User: How does a nanobody grip a site that combines a helix bearing both charged and oily side chains, a loop, and a strand with backbone groups to satisfy? The target is an HTH asnC-type domain-containing protein from Pseudomonadota.

Target sequence: MSISLDASDRKILNLIQQDATLTHQDIAEQTGVSATSVWRRIKNLEEVGVIRGQVALLEPKKIGMQVCALISLRLVRHGEDTRVEFEDFIASRPEVMECYAVVGNYDYMLVVMVPTVEDYEVFLSRHLLSHALVASSNSSFTLRRVKYTTAHSLNM

Starting binder: EVQLVESGGGTVQPGGSLRLSCEVSGTFLGIMNMGWDRQAPGKQRELVATILRDGEIEYADSVKGRFAISRDKDKNTVYLEMNNLKPEDTAVYYCDVIVQISEDWTFERSWGQGTQVTVSS

Co-folded model of the target and the binder:
Amino acid sequence: MSISLDASDRKILNLIQQDATLTHQDIAEQTGVSATSVWRRIKNLEEVGVIRGQVALLEPKKIGMQVCALISLRLVRHGEDTRVEFEDFIASRPEVMECYAVVGNYDYMLVVMVPTVEDYEVFLSRHLLSHALVASSNSSFTLRRVKYTTAHSLNM
Amino acid sequence: EVQLVESGGGTVQPGGSLRLSCEVSGTFLGIMNMGWDRQAPGKQRELVATILRDGEIEYADSVKGRFAISRDKDKNTVYLEMNNLKPEDTAVYYCDVIVQISEDWTFERSWGQGTQVTVSS
């Protein structure tokens, strides 16, 4: 499925990806697109699913999430029933912020955030490593999140 | 490399008792979880009991009040005291351990060869 974005759409999206609180008039002034056209274009982009929604982004350390770990996992076996079972389990865990199915020596890569190292050990021992399908894991504790962005550059 | 030596299985009458043990040896930095799984014929393997590094214990609902897990940290050995055994407890019981392999938080699961427990009248 391919959605065509014209130059005006790209200008609008570049702005609202950085600050979704901009009014249509603010966007119009910065892009040279009329406020009426800005409104119509945003509505269309929402309807076709280019704009998935709007959410507040929280700073993890300020809400007490002091640990962010990257986990590489290997499962004991592979198969569609195994994949569905494991991915349903992952979906149930609020500690898991991201989960990627990967190619190579591991089957999945996870991003996990919890308040403390003790909470991380509990998550590992009680929930993740206790899952019958998990054969091994490797944890990398992050020191700092050097860059995190949801904004795509739409130049062209 | 991790080696697991299981013992204690056998055949008992309903209401009887057995004690399983599993000694963990080999090359590892520490043990994260120690426990027991079981698999009855035609059924999926299920967790029976586990004891965590900090001593926290979890049991399957079906065995609560009848089974008791314990460990000897000095011997790296986990025990399962099984009391008031029922025919539905009949299964192969596997020692199920998770060890820390390296200081970079690498963990690996190992299972024992399994020991048969049969409860029959």

Advisor: It has to cover nonpolar surface while giving buried polar groups partners to replace water. All structures and binding effects here are inferred by computation, not observed. Numbering runs sequentially along each chain, without an antibody scheme, and each variant is compared with the parent, the best design so far.

User: The binder's CDR3 Phe107 rests against target Leu124 and Leu129. Is F107V worth it?

Advisor: Probably not; binding is predicted to fall. Valine keeps the backbone hydrogen bond with target Ser137 and still touches Leu129, but seems too short to reach Leu124.

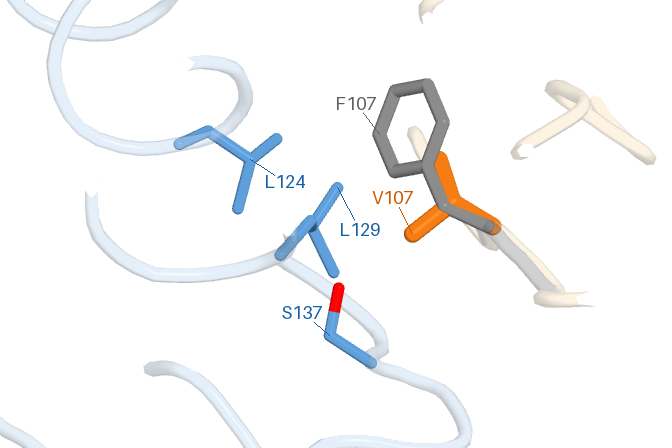
F107V beside target Leu124, Leu129 and Ser137, with the old side chain gray, the new one orange and target residues blue. Only one of the repeated predictions is pictured each time, with dashes for its possible hydrogen bonds; a bond that most other predictions lack is treated as absent in the text.

User: CDR3 Arg109 hydrogen-bonds to the target backbone at Leu129, Ser130, His131 and Val134. What happens to affinity with R109Q?

Advisor: Predicted affinity falls sharply. No reliable binding pose emerges, perhaps because glutamine lacks arginine's reach and array of hydrogen-bond donors.

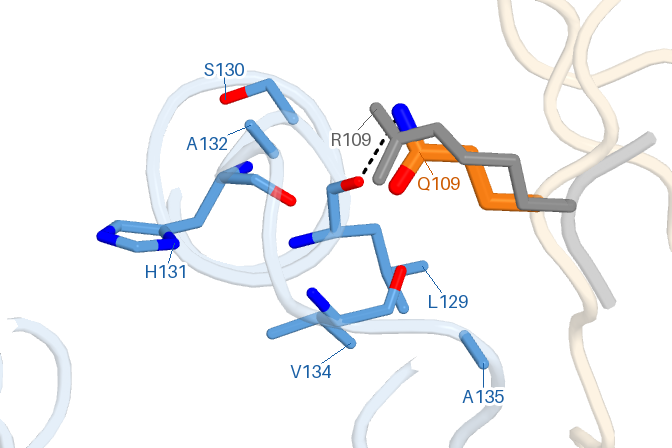
R109Q beside the target stretch from Leu129 to Ala135.

User: CDR3 Ile98 touches target Leu129, next to Arg109's backbone partners. Does I98G+R109G make the binder stickier?

Advisor: No, it is predicted to be far less sticky, and its placement is uncertain. Two side chains vanish together, so their shares cannot be separated.

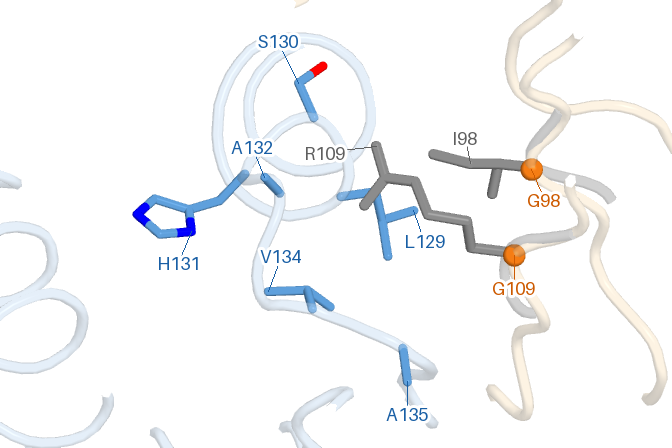
I98G+R109G laid onto the parent's pose, near target Leu129, His131 and Val134.

User: CDR1 Asn33 hydrogen-bonds to the backbone of target Ser125. Is N33S tighter or looser than the parent?

Advisor: Neither; predicted affinity is about the same. Serine makes no lasting contact, suggesting that this bond contributes little here. Asn33 stays.

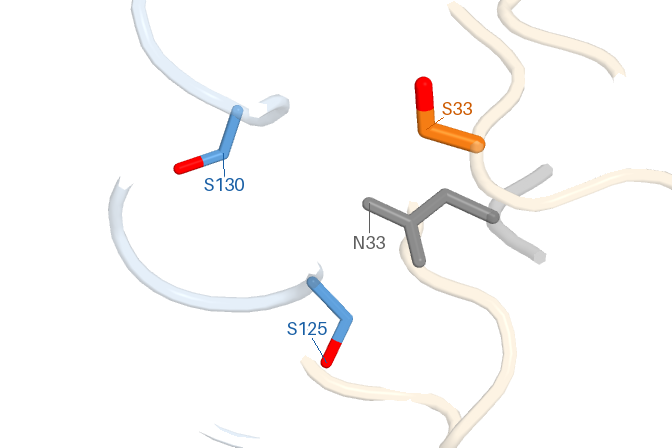
N33S beside target Ser125 and Ser130.

User: CDR1 Met32 lies against target Glu121 and Ser125. Is M32P worth making?

Advisor: Probably, yes. A gain in binding is predicted, and this becomes the parent. Proline has no steady contact itself, but binder Asn33 gains a hydrogen bond to target Ser125, and binder Glu108 a salt bridge to target Arg74. Proline may favor a useful loop shape.

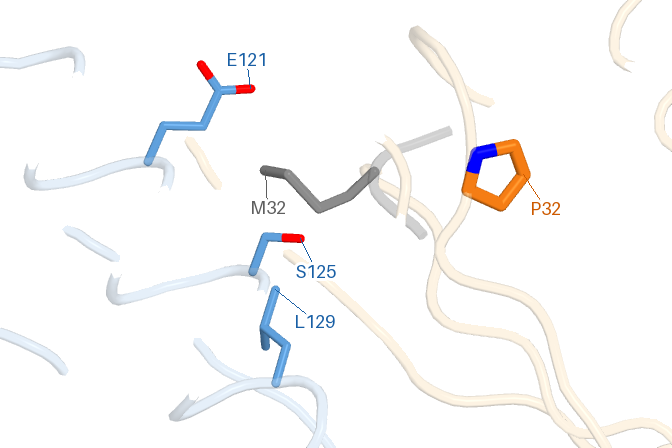
M32P beside target Glu121, Ser125 and Leu129.

User: CDR2 Leu52 leans on target Arg126. What happens to affinity with L52T?

Advisor: Predicted affinity rises, and the edit is carried forward. Threonine still touches Arg126, and binder Asn33 gains a hydrogen bond to target Ser130, although the Glu108 salt bridge goes. A smaller, polar residue may suit these polar surroundings.

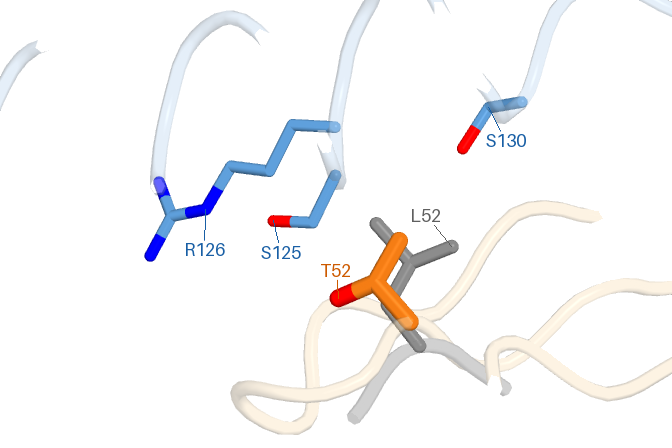
L52T beside target Ser125, Arg126 and Ser130.

User: CDR2 Glu56 forms a salt bridge with target Arg126, and CDR3 Thr106 hydrogen-bonds to target Asn138. Is E56D+T106N stickier?

Advisor: No, less sticky by prediction. Both new residues touch their partners without those bonds, and binder Asp104 loses its backbone hydrogen bond to Asn138. Either edit could be responsible.

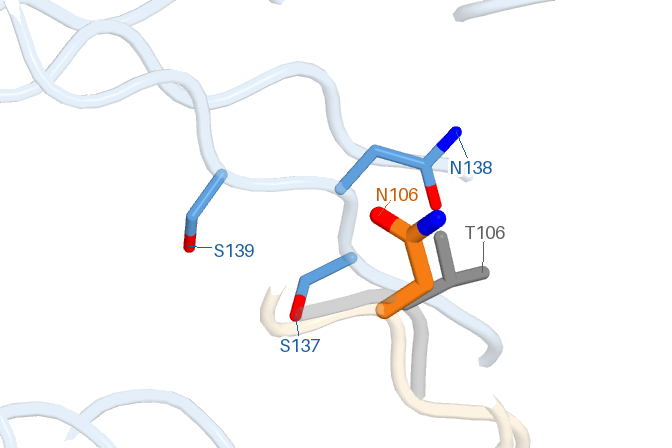
T106N beside target Ser137, Asn138 and Ser139.

User: Binder Pro32 has no lasting contact, while Ile98 touches target Leu129. Is P32F+I98V tighter or looser?

Advisor: Neither; modelled affinity roughly matches the parent, which stays. Phenylalanine reaches target Glu121, Leu124, Ser125 and Leu129, and valine still meets Leu129. The extra contact may add little, or the edits may cancel.

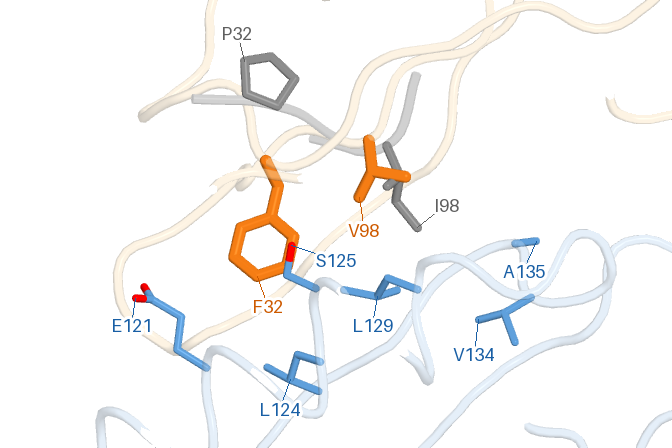
P32F+I98V near target Glu121, Leu124, Ser125 and Leu129.

User: I'm thinking about I98G+R109I, changing the binder's contact with target Leu129 and its bonds to that loop's backbone. Worth it?

Advisor: Probably not; binding is predicted to fall steeply. Gly98 has no steady contact. Ile109 touches target Val134 and keeps the backbone pairing with Ala135, but its side chain cannot donate hydrogen bonds to the loop, probably part of the cost.

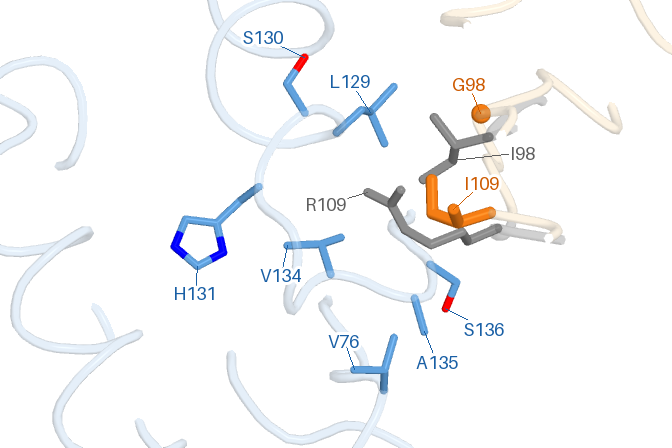
I98G+R109I near target Leu129, Val134 and Ala135.

User: What happens to affinity with R109A alone, removing the binder side chain that bonds to target Leu129, His131 and Val134?

Advisor: Computed affinity drops sharply. Alanine retains the backbone pairing with target Ala135 but loses the loop bonds. With Ile98 intact, this points to the arginine side chain itself.

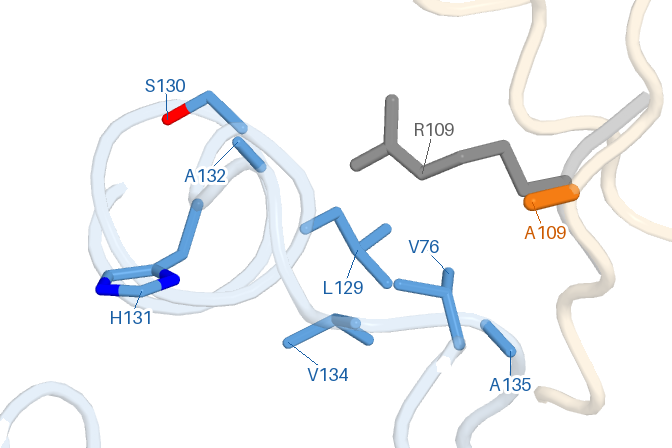
R109A near target Leu129, His131, Val134 and Ala135.

User: CDR2 Asp54 forms a salt bridge with target Arg126, while binder Arg109 holds the loop. Does D54G+R109Y make the binder stickier?

Advisor: No, it is expected to be much less sticky. There is no dependable pose to interpret. Losing arginine could suffice, given the earlier variants, but Asp54's share is unknown.

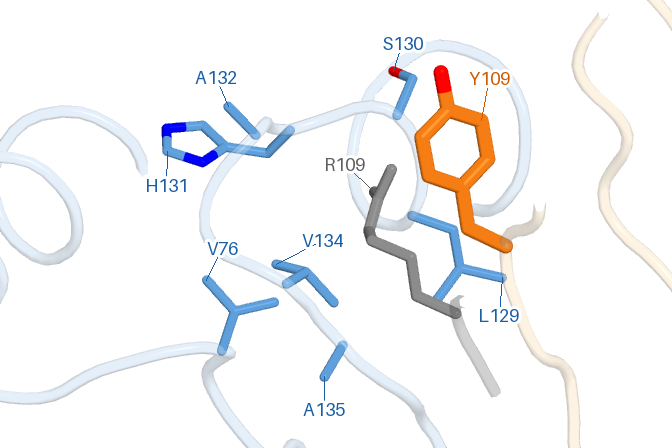
R109Y near target Val76 and the stretch from Leu129 to Ala135.

User: Binder Glu56 pairs with target Arg126, and CDR3 Val99 has no steady target contact. Is E56Y+V99A tighter or looser?

Advisor: Tighter, by prediction, and both edits enter the parent. Tyrosine lies against Arg126, Ala99 makes no steady contact, and binder Glu108 regains its salt bridge to target Arg74. An aromatic ring can pair well with arginine, and alanine might adjust CDR3, but neither edit is isolated.

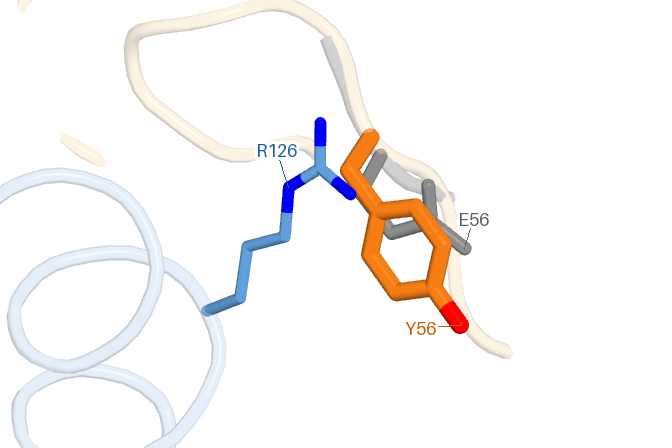
E56Y beside target Arg126.

User: Binder Phe107 still touches target Leu124 and Leu129. Is F107I worth it?

Advisor: Probably not; a large loss of binding is predicted. Like valine, isoleucine misses Leu124. Binder Trp105 also loses Leu124, and Arg109 its bond to Leu129, so the ring may support neighboring contacts too.

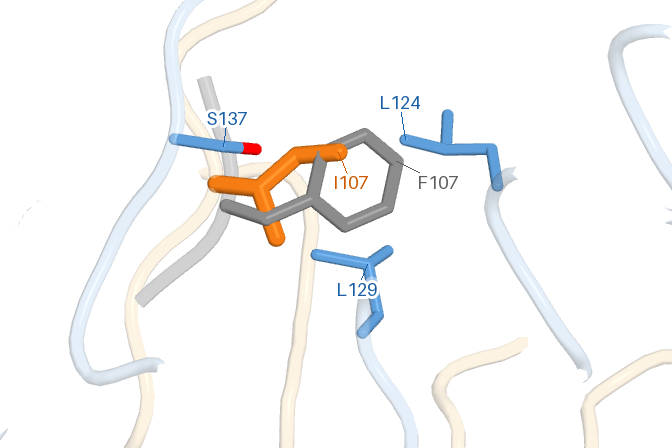
F107I beside target Leu124, Leu129 and Ser137.

User: CDR2 Arg53 forms a salt bridge with target Glu121, and binder Thr106 bonds to target Asn138. What happens to affinity with R53Y+T106I?

Advisor: Predicted affinity falls. Both replacements touch those partners but lose the polar bonds, and binder Asp104 again loses its bond to Asn138. Packing apparently fails to compensate, though the cost cannot be assigned to one edit.

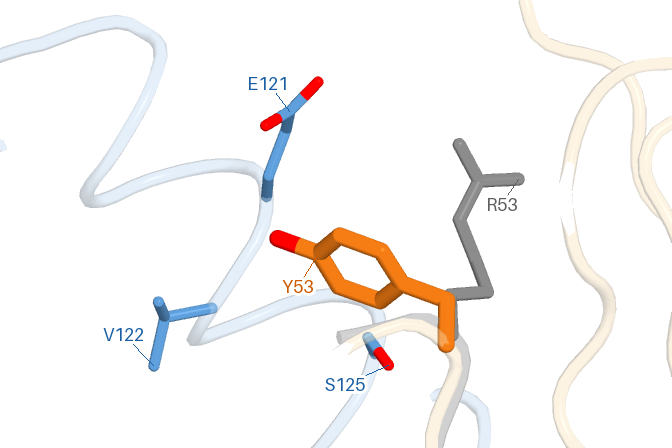
R53Y beside target Glu121, Val122 and Ser125.

User: In CDR3, Ile98 touches target Leu129, and Asp104 makes a backbone hydrogen bond to target Asn138. Is I98L+D104L stickier?

Advisor: No, far less sticky in the prediction. Leu98 still meets Leu129, while Leu104 only grazes target Asn138 and Ser139. The lost bond or an altered CDR3 shape may matter, but the contacts do not readily explain so large a drop.

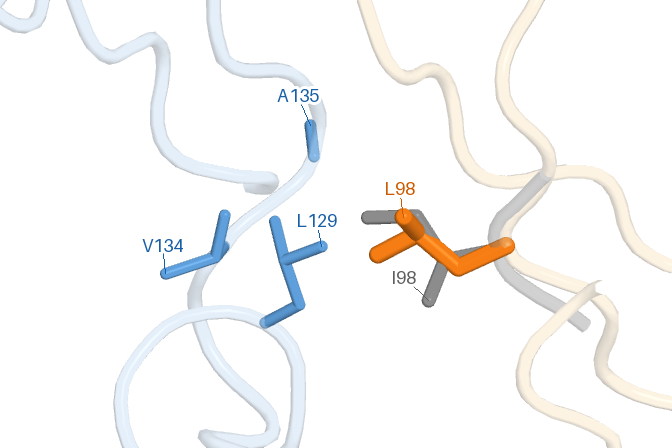
I98L beside target Leu129, Val134 and Ala135.

User: Binder Asn33 now hydrogen-bonds to target Ser130 and the backbone of Ser125. Is N33Q tighter or looser than the parent?

Advisor: Much looser, as modelled. Glutamine only brushes both serines. Since serine at position 33 is tolerated in the starting design, the trouble may be fitting a longer side chain as much as losing bonds.

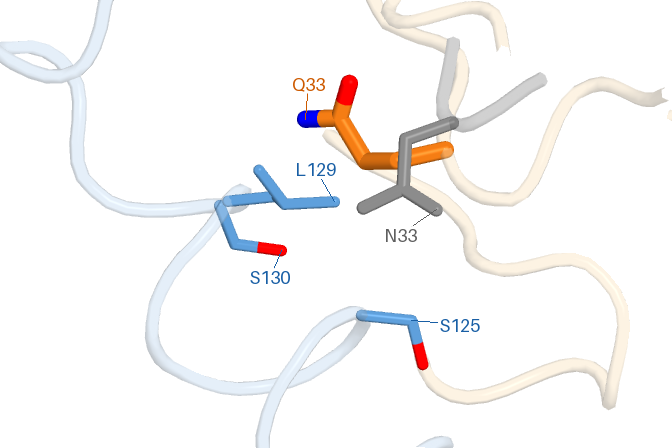
N33Q beside target Ser125, Leu129 and Ser130.

User: Which design comes out best overall?

Advisor: The one carrying M32P+L52T+E56Y+V99A. It is predicted to bind far better than the start, with a confidently modelled interface.

Final binder: EVQLVESGGGTVQPGGSLRLSCEVSGTFLGIPNMGWDRQAPGKQRELVATITRDGYIEYADSVKGRFAISRDKDKNTVYLEMNNLKPEDTAVYYCDVIAQISEDWTFERSWGQGTQVTVSS

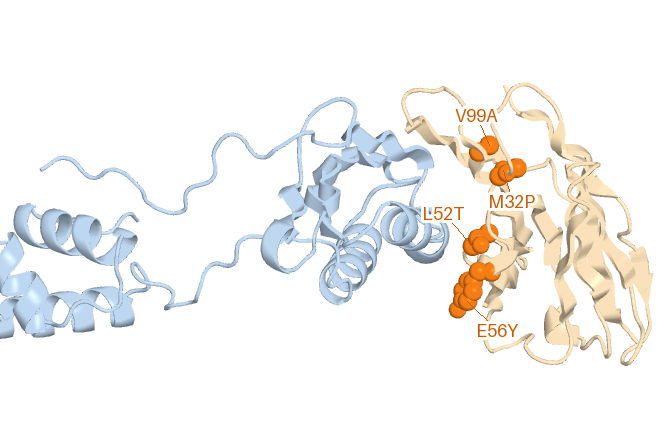
The whole final complex, with the target pale blue, the binder pale orange and side chains that differ from the start as orange spheres.

User: What does this target want from a binder?

Advisor: The predictions favor a CDR3 that pairs backbone to backbone with the target strand: binder Trp105, Phe107 and Arg109 meet target Ser139, Ser137 and Ala135, respectively. The clearest preferences are arginine at 109, bonding to the loop backbone, and phenylalanine at 107, spanning target Leu124 and Leu129. Trp105 covers target Leu124 and Phe141, though no variant tests it.

Along the target helix, they favor binder proline at 32, a short polar residue at 33 and threonine at 52. Tyr56 with Ala99 is favored as a pair. The case for keeping binder Arg53, Asp54, Ile98, Asp104 and Thr106 is less certain, resting on combined edits.

They argue against replacing Arg109, putting valine or isoleucine at 107, lengthening Asn33, or making combinations that give up the hydrogen bonds to target Asn138.